Student: The target is bacterial single-stranded DNA-binding protein: MGLNRVILTGNLTADPELRYTQTGQARTRFNIAVDRQYRDREGKLQRETTFVPIVVWGPQAESCANYLQKGRMVAVDGRLRIDTFETQEGERRKVVEVVAQRVEFLGPRPEGVEAEEEPIERPGPEPEPEPEEEIPF

The starting nanobody is: QWQLVESGGGLVQAGGSLRLSCTASGFSSPINLMGWYRQTAGNEREWVAIISSYGYTSYADSVKGRFTISRDNAKNTVYLQMNSLKPEDTAVYYCMAKLDGEKPGDMYWGQGTPVTVSS

Predicted starting complex, target first:
Amino acid sequence: MGLNRVILTGNLTADPELRYTQTGQARTRFNIAVDRQYRDREGKLQRETTFVPIVVWGPQAESCANYLQKGRMVAVDGRLRIDTFETQEGERRKVVEVVAQRVEFLGPRPEGVEAEEEPIERPGPEPEPEPEEEIPF
Amino acid sequence: QWQLVESGGGLVQAGGSLRLSCTASGFSSPINLMGWYRQTAGNEREWVAIISSYGYTSYADSVKGRFTISRDNAKNTVYLQMNSLKPEDTAVYYCMAKLDGEKPGDMYWGQGTPVTVSS
Repeated sequence: MGLNRVILTGNLTADPELRYTQTGQARTRFNIAVDRQYRDREGKLQRETTFVPIVVWGPQAESCANYLQKGRMVAVDGRLRIDTFETQEGERRKVVEVVAQRVEFLGPRPEGVEAEEEPIERPGPEPEPEPEEEIPF
Repeated sequence: QWQLVESGGGLVQAGGSLRLSCTASGFSSPINLMGWYRQTAGNEREWVAIISSYGYTSYADSVKGRFTISRDNAKNTVYLQMNSLKPEDTAVYYCMAKLDGEKPGDMYWGQGTPVTVSS
């Protein structure tokens, strides 16, 4: 038995996608951009953005789809789910998702807000996520 | 005994559409990943699309924007809607299932359904 908890804050990169299963269960998916700032050895400000796929089920999924939009900031409390498959012999890809237990809507950051309020830089095409090692304590 | 049964393949002209389906049955544990792969003569089987039981989807670059994968968990069925087909999409298409927590190479395969796209 282990601990699996992921707590993130970030901004939606696009509007959420809501779907219903055939039994009527709601499911919403969206990505959030999680930013990190630091100064390098020369004191220059650097930025790093991680894009995290979020899955939300049930009544909360409907709330997310109804009230969230691109640029909105959220806090996500959930669990990490990783699966791996082969695309061809010797090549692997990861399916990485955070299954939200709770999504909290934070201050409004609608799509029309100027970039300086949300200084998220993207270094070009988003690379495919790599598996992370567990963080030792 | 587990089964993966594909259907929907055939002959279509370039620019046309086909919809593949694959129904899974008889598996001893829940299926997390379902997907589609394809293989041309003399080549390795290549990944086309994947969908998780949570609805995460991913596509090979060569089919993005043209193909859509979907899944009906209650029927254990995965679909591949193929639009704007090109001759280079000609292949045998295989359904894949992967049980939750299995090794990356522990994938289950259907028998394949041929798709031919004529120019």

All structures and binding effects here are computed rather than measured.

What does the binder mutation Tyr54Leu do in the first round?

Tutor: Predicted binding is greatly improved, making this the current lead. In CDR2, tyrosine lies against target Val55, Trp57, Arg81 and Val99, hydrogen-bonding to Arg79 and Arg81. Leucine gives up those bonds and trades Val99 for Glu97, while binder Ser53 gains a hydrogen bond to Arg81. A smaller, nonaromatic side chain may fit this patch better.

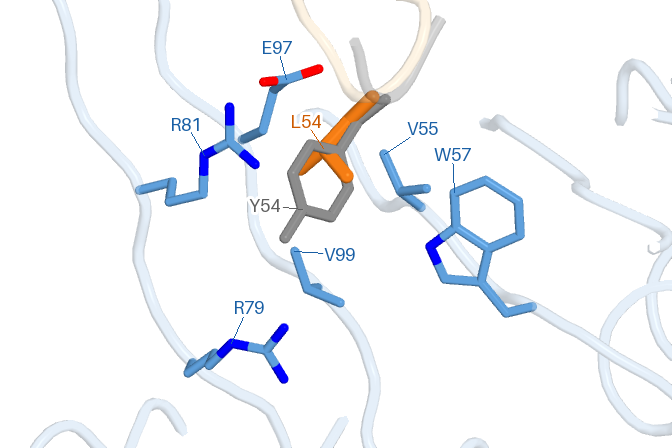
Tyr54Leu near target Val55, Trp57 and Arg81, with the old side chain gray, the new one orange and target residues blue. Only one of the repeated predictions is pictured each time, with dashes for its possible hydrogen bonds; a bond that most other predictions lack is treated as absent in the text.

Student: What about adding Tyr56Thr?

Tutor: It brings a predicted gain and is carried forward. This CDR2 residue still touches target Val95 and Glu97 but leaves Pro129. Threonine also hydrogen-bonds to Glu97, suggesting that its shorter reach places a hydroxyl where the carboxylate can use it.

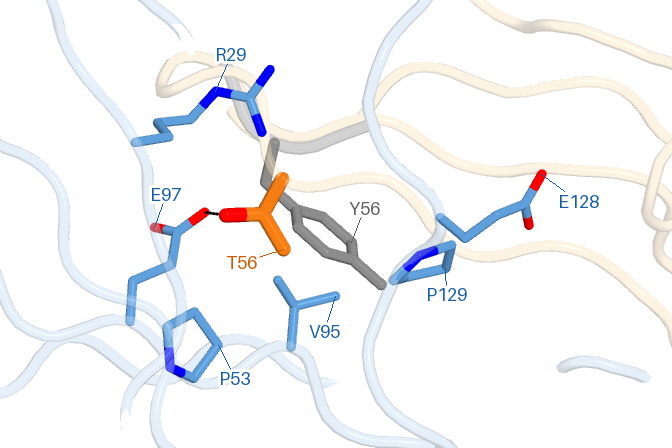
Tyr56Thr beside target Val95, Glu97 and Pro129.

Student: And going back with Leu54Tyr?

Tutor: The calculation strongly disfavors it, so Leu54 stays. Tyrosine regains target Val99 and its hydrogen bond to Arg79, while binder Thr56 loses its packing against Glu97. Extra contacts need not mean a better fit.

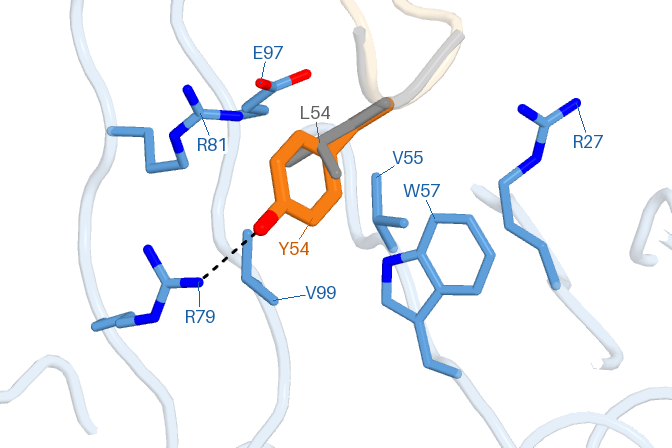
Leu54Tyr among target Trp57, Arg79, Glu97 and Val99.

Student: How does Leu33Asn/Leu54Val fare?

Tutor: It gives a large predicted loss, with no reliable binding pose. In the current lead, CDR1 Leu33 rests against target Asp83, Phe85 and Val95. Asparagine may be too polar there, or valine too short at 54, but the pair cannot tell us which.

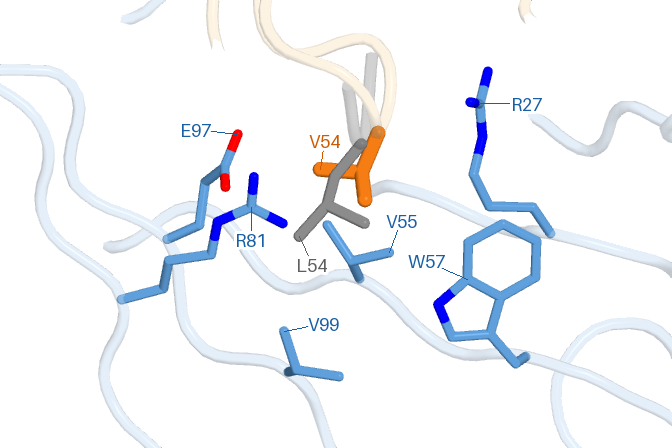
Leu54Val overlaid on the earlier pose, near target Val55, Trp57 and Arg81.

Student: What happens with Thr56Arg?

Tutor: Predicted binding is sharply reduced, and the nanobody cannot be placed with confidence. Arginine could in principle pair with target Glu97, but it is probably too long for the space threonine occupies beside Val95.

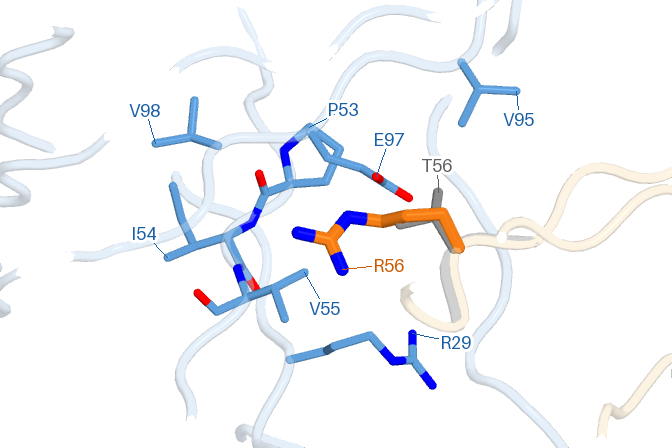
Thr56Arg overlaid on the earlier pose, near target Arg29, Val95 and Glu97.

Student: And Leu54Gly/Pro104Gly?

Tutor: This is heavily disfavored, leaving no dependable pose. It removes both the leucine side chain and the CDR3 proline ring that meets target Thr84, Phe85 and Arg92. Lost packing and looser loops could each contribute.

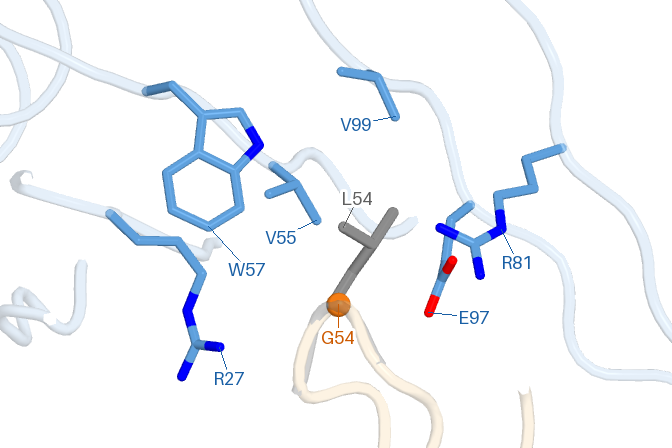
Leu54Gly superimposed on the earlier pose, beside target Val55, Trp57 and Arg81.

Student: What does Ile50Trp/Thr57Ala do?

Tutor: Predicted binding falls steeply, and the complex is uncertain. In CDR2, Ile50 touches target Phe85, whereas Thr57 has no stable partner. Crowding by tryptophan is plausible, though neither mutation is isolated.

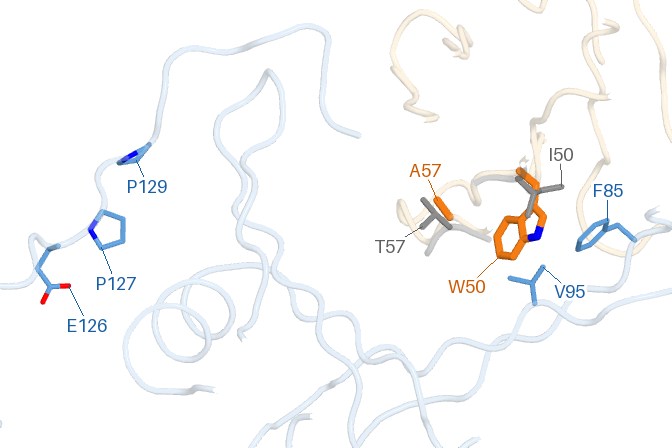
Ile50Trp/Thr57Ala with target Phe85 and Val95.

Student: How about Met107His, in CDR3?

Tutor: Predicted binding is essentially unchanged, so the current lead stands. Methionine touches target Glu86, and histidine adds a hydrogen bond to its backbone and contact with Phe85. However, binder Lys98 loses its bond to the Thr84 backbone and binder Pro104 leaves Phe85, perhaps cancelling the benefit.

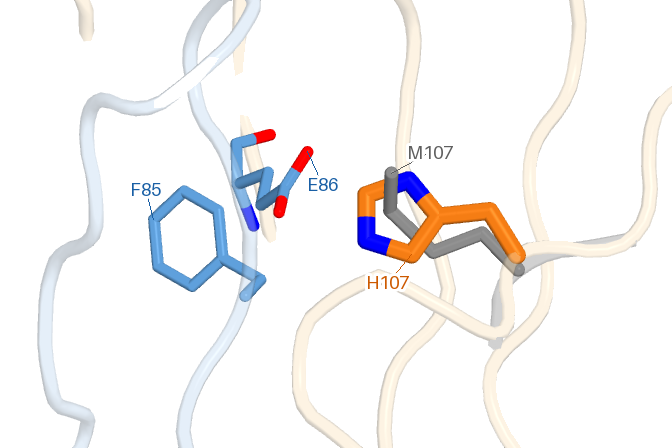
Met107His beside target Phe85 and Glu86.

Student: And Lys98Arg, in the same loop?

Tutor: The predicted loss is large. Arginine keeps the salt bridge to target Asp83 and the bond to the Thr84 backbone, and also reaches Phe85. Meanwhile, binder Pro104 loses Phe85, and binder Gly55 loses its backbone hydrogen bond to Arg29. The charge is the same, so the bulkier tip may be unsettling the interface.

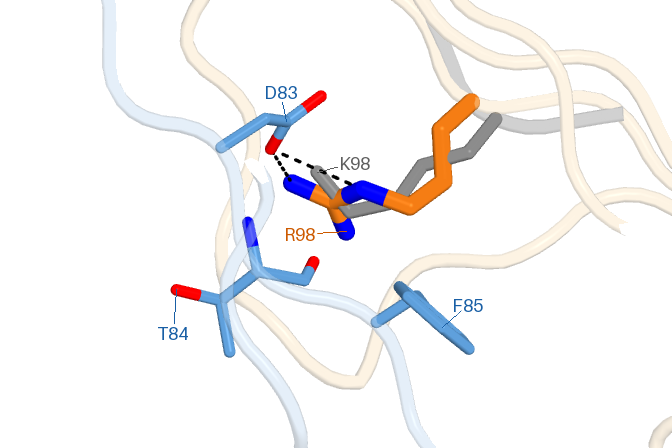
Lys98Arg beside target Asp83, Thr84 and Phe85.

Student: What comes of Ile50Ser?

Tutor: It is strongly disfavored, and no trustworthy pose emerges. Small, polar serine probably cannot replace isoleucine's hydrophobic contact with target Phe85.

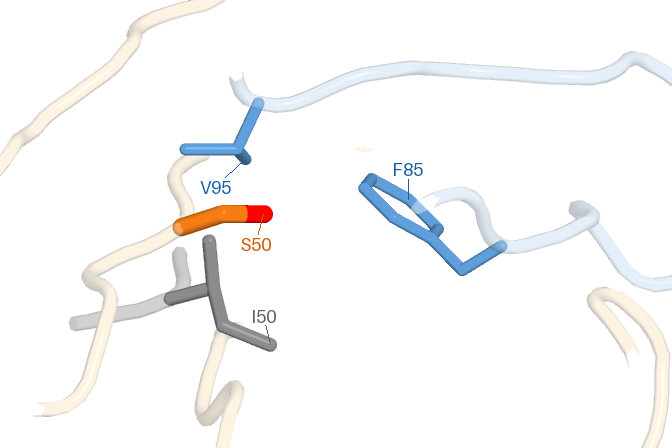
Ile50Ser near target Phe85 and Val95.

Student: What about Lys98Asn/Met107Asn?

Tutor: Predicted binding is much reduced, without a settled pose. Neutral asparagine cannot form lysine's salt bridge to target Asp83, and methionine's contact with Glu86 may go too. Their shares of the loss are unknown.

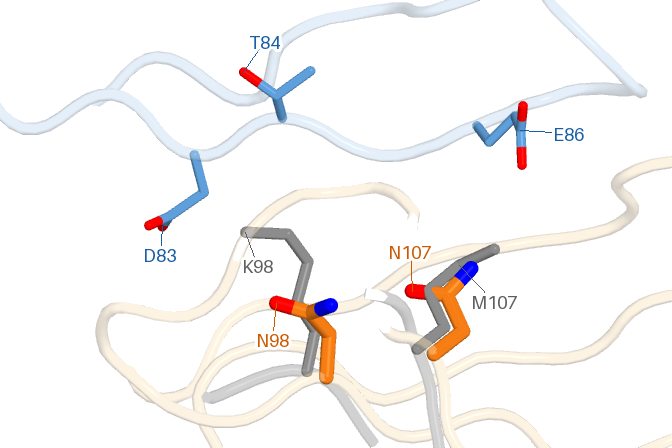
Lys98Asn/Met107Asn with target Asp83, Thr84 and Glu86.

Student: And Ile50Phe/Leu54Gly?

Tutor: This round also gives a large predicted loss, with the binding arrangement unresolved. Phenylalanine may crowd target Phe85, while glycine offers no side chain to cover Val55 and Trp57.

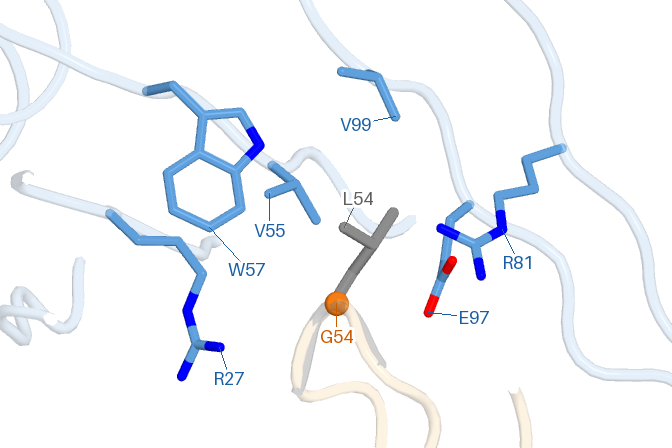
Leu54Gly laid over the earlier pose, near target Val55, Trp57 and Glu97.

Student: How does Leu54Glu compare?

Tutor: Predicted binding is reduced. Glutamate forms salt bridges with target Arg79 and Arg81 and a hydrogen bond to Trp57, but the pose shifts, and binder Thr56 and Ala74 lose their packing against Glu97 and Gln22, respectively. The new bonds may not repay the cost of partly burying a charge.

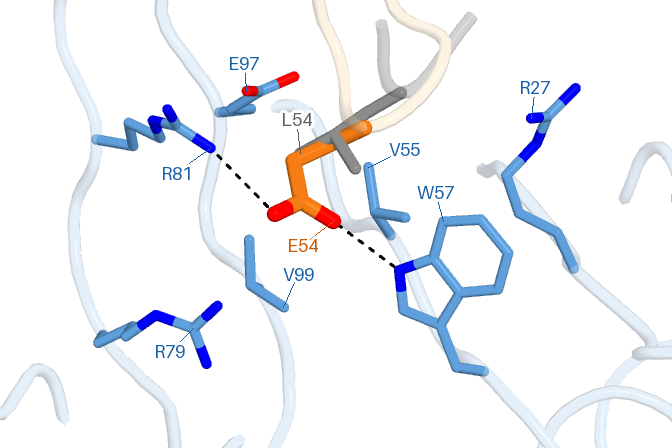
Leu54Glu among target Trp57, Arg79 and Arg81.

Student: What does Ser58Asp/Met107Leu do?

Tutor: The calculation favors it, and both mutations enter the current lead. In CDR2, Ser58 has no steady partner, whereas aspartate forms a salt bridge with target Arg93. Leu107 only grazes target Glu86. The pose shifts, bringing binder Ile50 against Val95 and binder Thr56 against Pro53, although Thr56's packing with Glu97 and Lys98's bond to Thr84 are lost. This round alone cannot divide the credit.

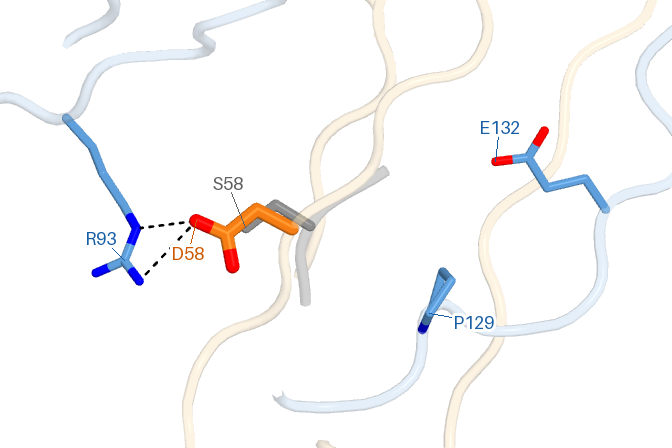
Ser58Asp with target Arg93, Pro129 and Glu132.

Student: And Asp58Ser, keeping Leu107?

Tutor: That gives a predicted loss, so Asp58 stays. The salt bridge to target Arg93 disappears, as does the backbone hydrogen bond between binder Trp47 and target Thr87. This single change shows that aspartate contributes in the model, probably through charge pairing.

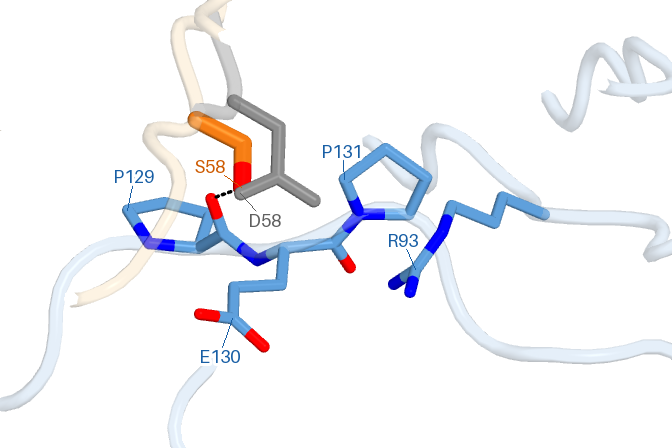
Asp58Ser with target Arg93, Pro129 and Glu130.

Student: What about Leu33Arg/Leu54Lys?

Tutor: Predicted binding drops sharply, and no convincing pose remains. Both leucines give way to long, positive side chains. Arginine may suit target Phe85 and Val95 poorly, and lysine may be repelled by target Arg81.

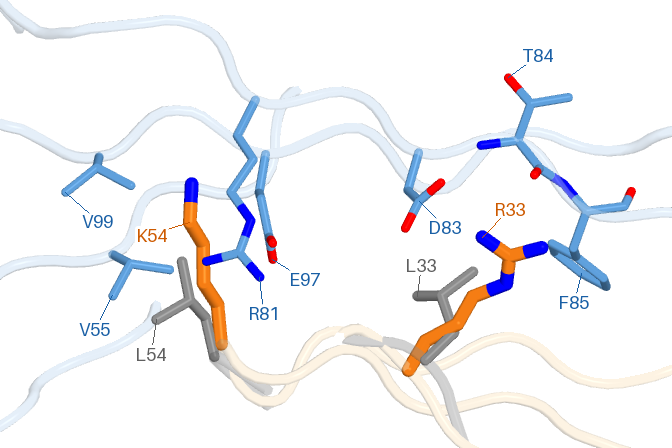
Leu33Arg/Leu54Lys overlaid on the earlier pose, near target Arg81, Asp83 and Phe85.

Student: How does Ile50Phe/Leu107Phe fare?

Tutor: It is strongly disfavored, with the nanobody's placement uncertain. Ile50 now sits against target Phe85 and Val95, while Leu107 hardly reaches Glu86. Either new ring could be hard to accommodate.

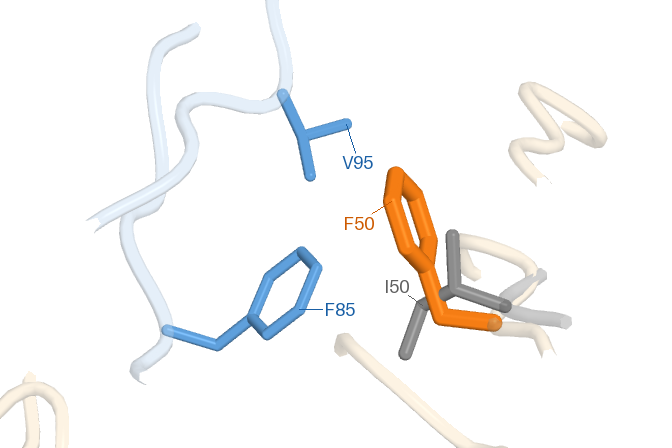
Ile50Phe beside target Phe85 and Val95.

Student: And Ile50Phe alone?

Tutor: It suffices for a large predicted loss. Phenylalanine still touches target Phe85 and Val95, but the pose shifts, and binder framework residues Tyr37 and Trp47 lose their hydrogen bonds to the backbone of Glu86 and Thr87. The ring seems to push these partners out of alignment.

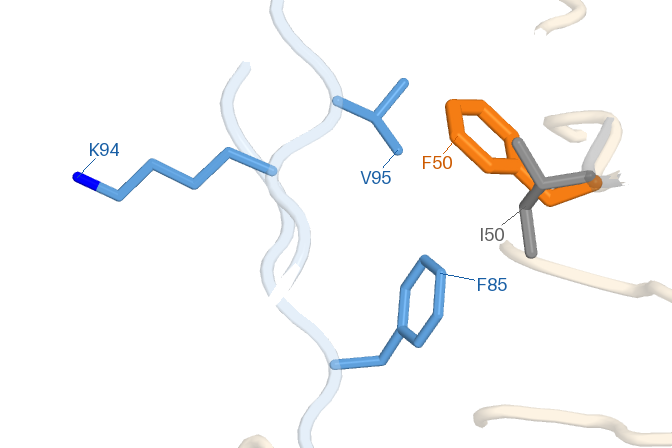
Ile50Phe near target Phe85, Lys94 and Val95, with the old binder laid onto the new pose.

Student: Which design is best overall?

Tutor: The one carrying Tyr54Leu/Tyr56Thr/Ser58Asp/Met107Leu, with a confidently modelled interface and greatly improved predicted binding over the start: QWQLVESGGGLVQAGGSLRLSCTASGFSSPINLMGWYRQTAGNEREWVAIISSLGTTDYADSVKGRFTISRDNAKNTVYLQMNSLKPEDTAVYYCMAKLDGEKPGDLYWGQGTPVTVSS

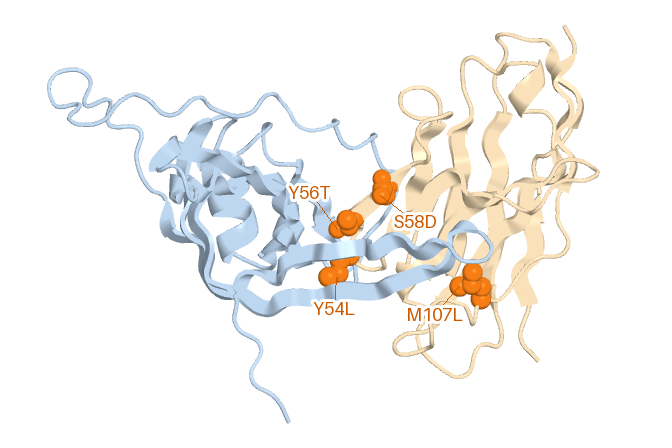
The final complex, with the target pale blue, the binder pale orange and side chains that differ from the start as orange spheres.

Student: So what does this target want from a binder?

Tutor: The predictions favor medium-sized aliphatic side chains against its strands: Leu54 by target Trp57 and Arg81, and Ile50 by Phe85 and Val95. Around these, they favor a compact hydroxyl residue at binder position 56 for Glu97, aspartate at 58 for Arg93, and lysine at 98 for Asp83. Binder Asn32, Leu33, Tyr37, Trp47 and Pro104 also support the modelled interface, though none is varied alone. Position 107 appears more tolerant.

The calculations argue against aromatic bulk at 50 or 54, serine at 50, glutamate at 54, and arginine at 56 or 98. An added hydrogen bond or salt bridge seems to help only when the side chain also fits.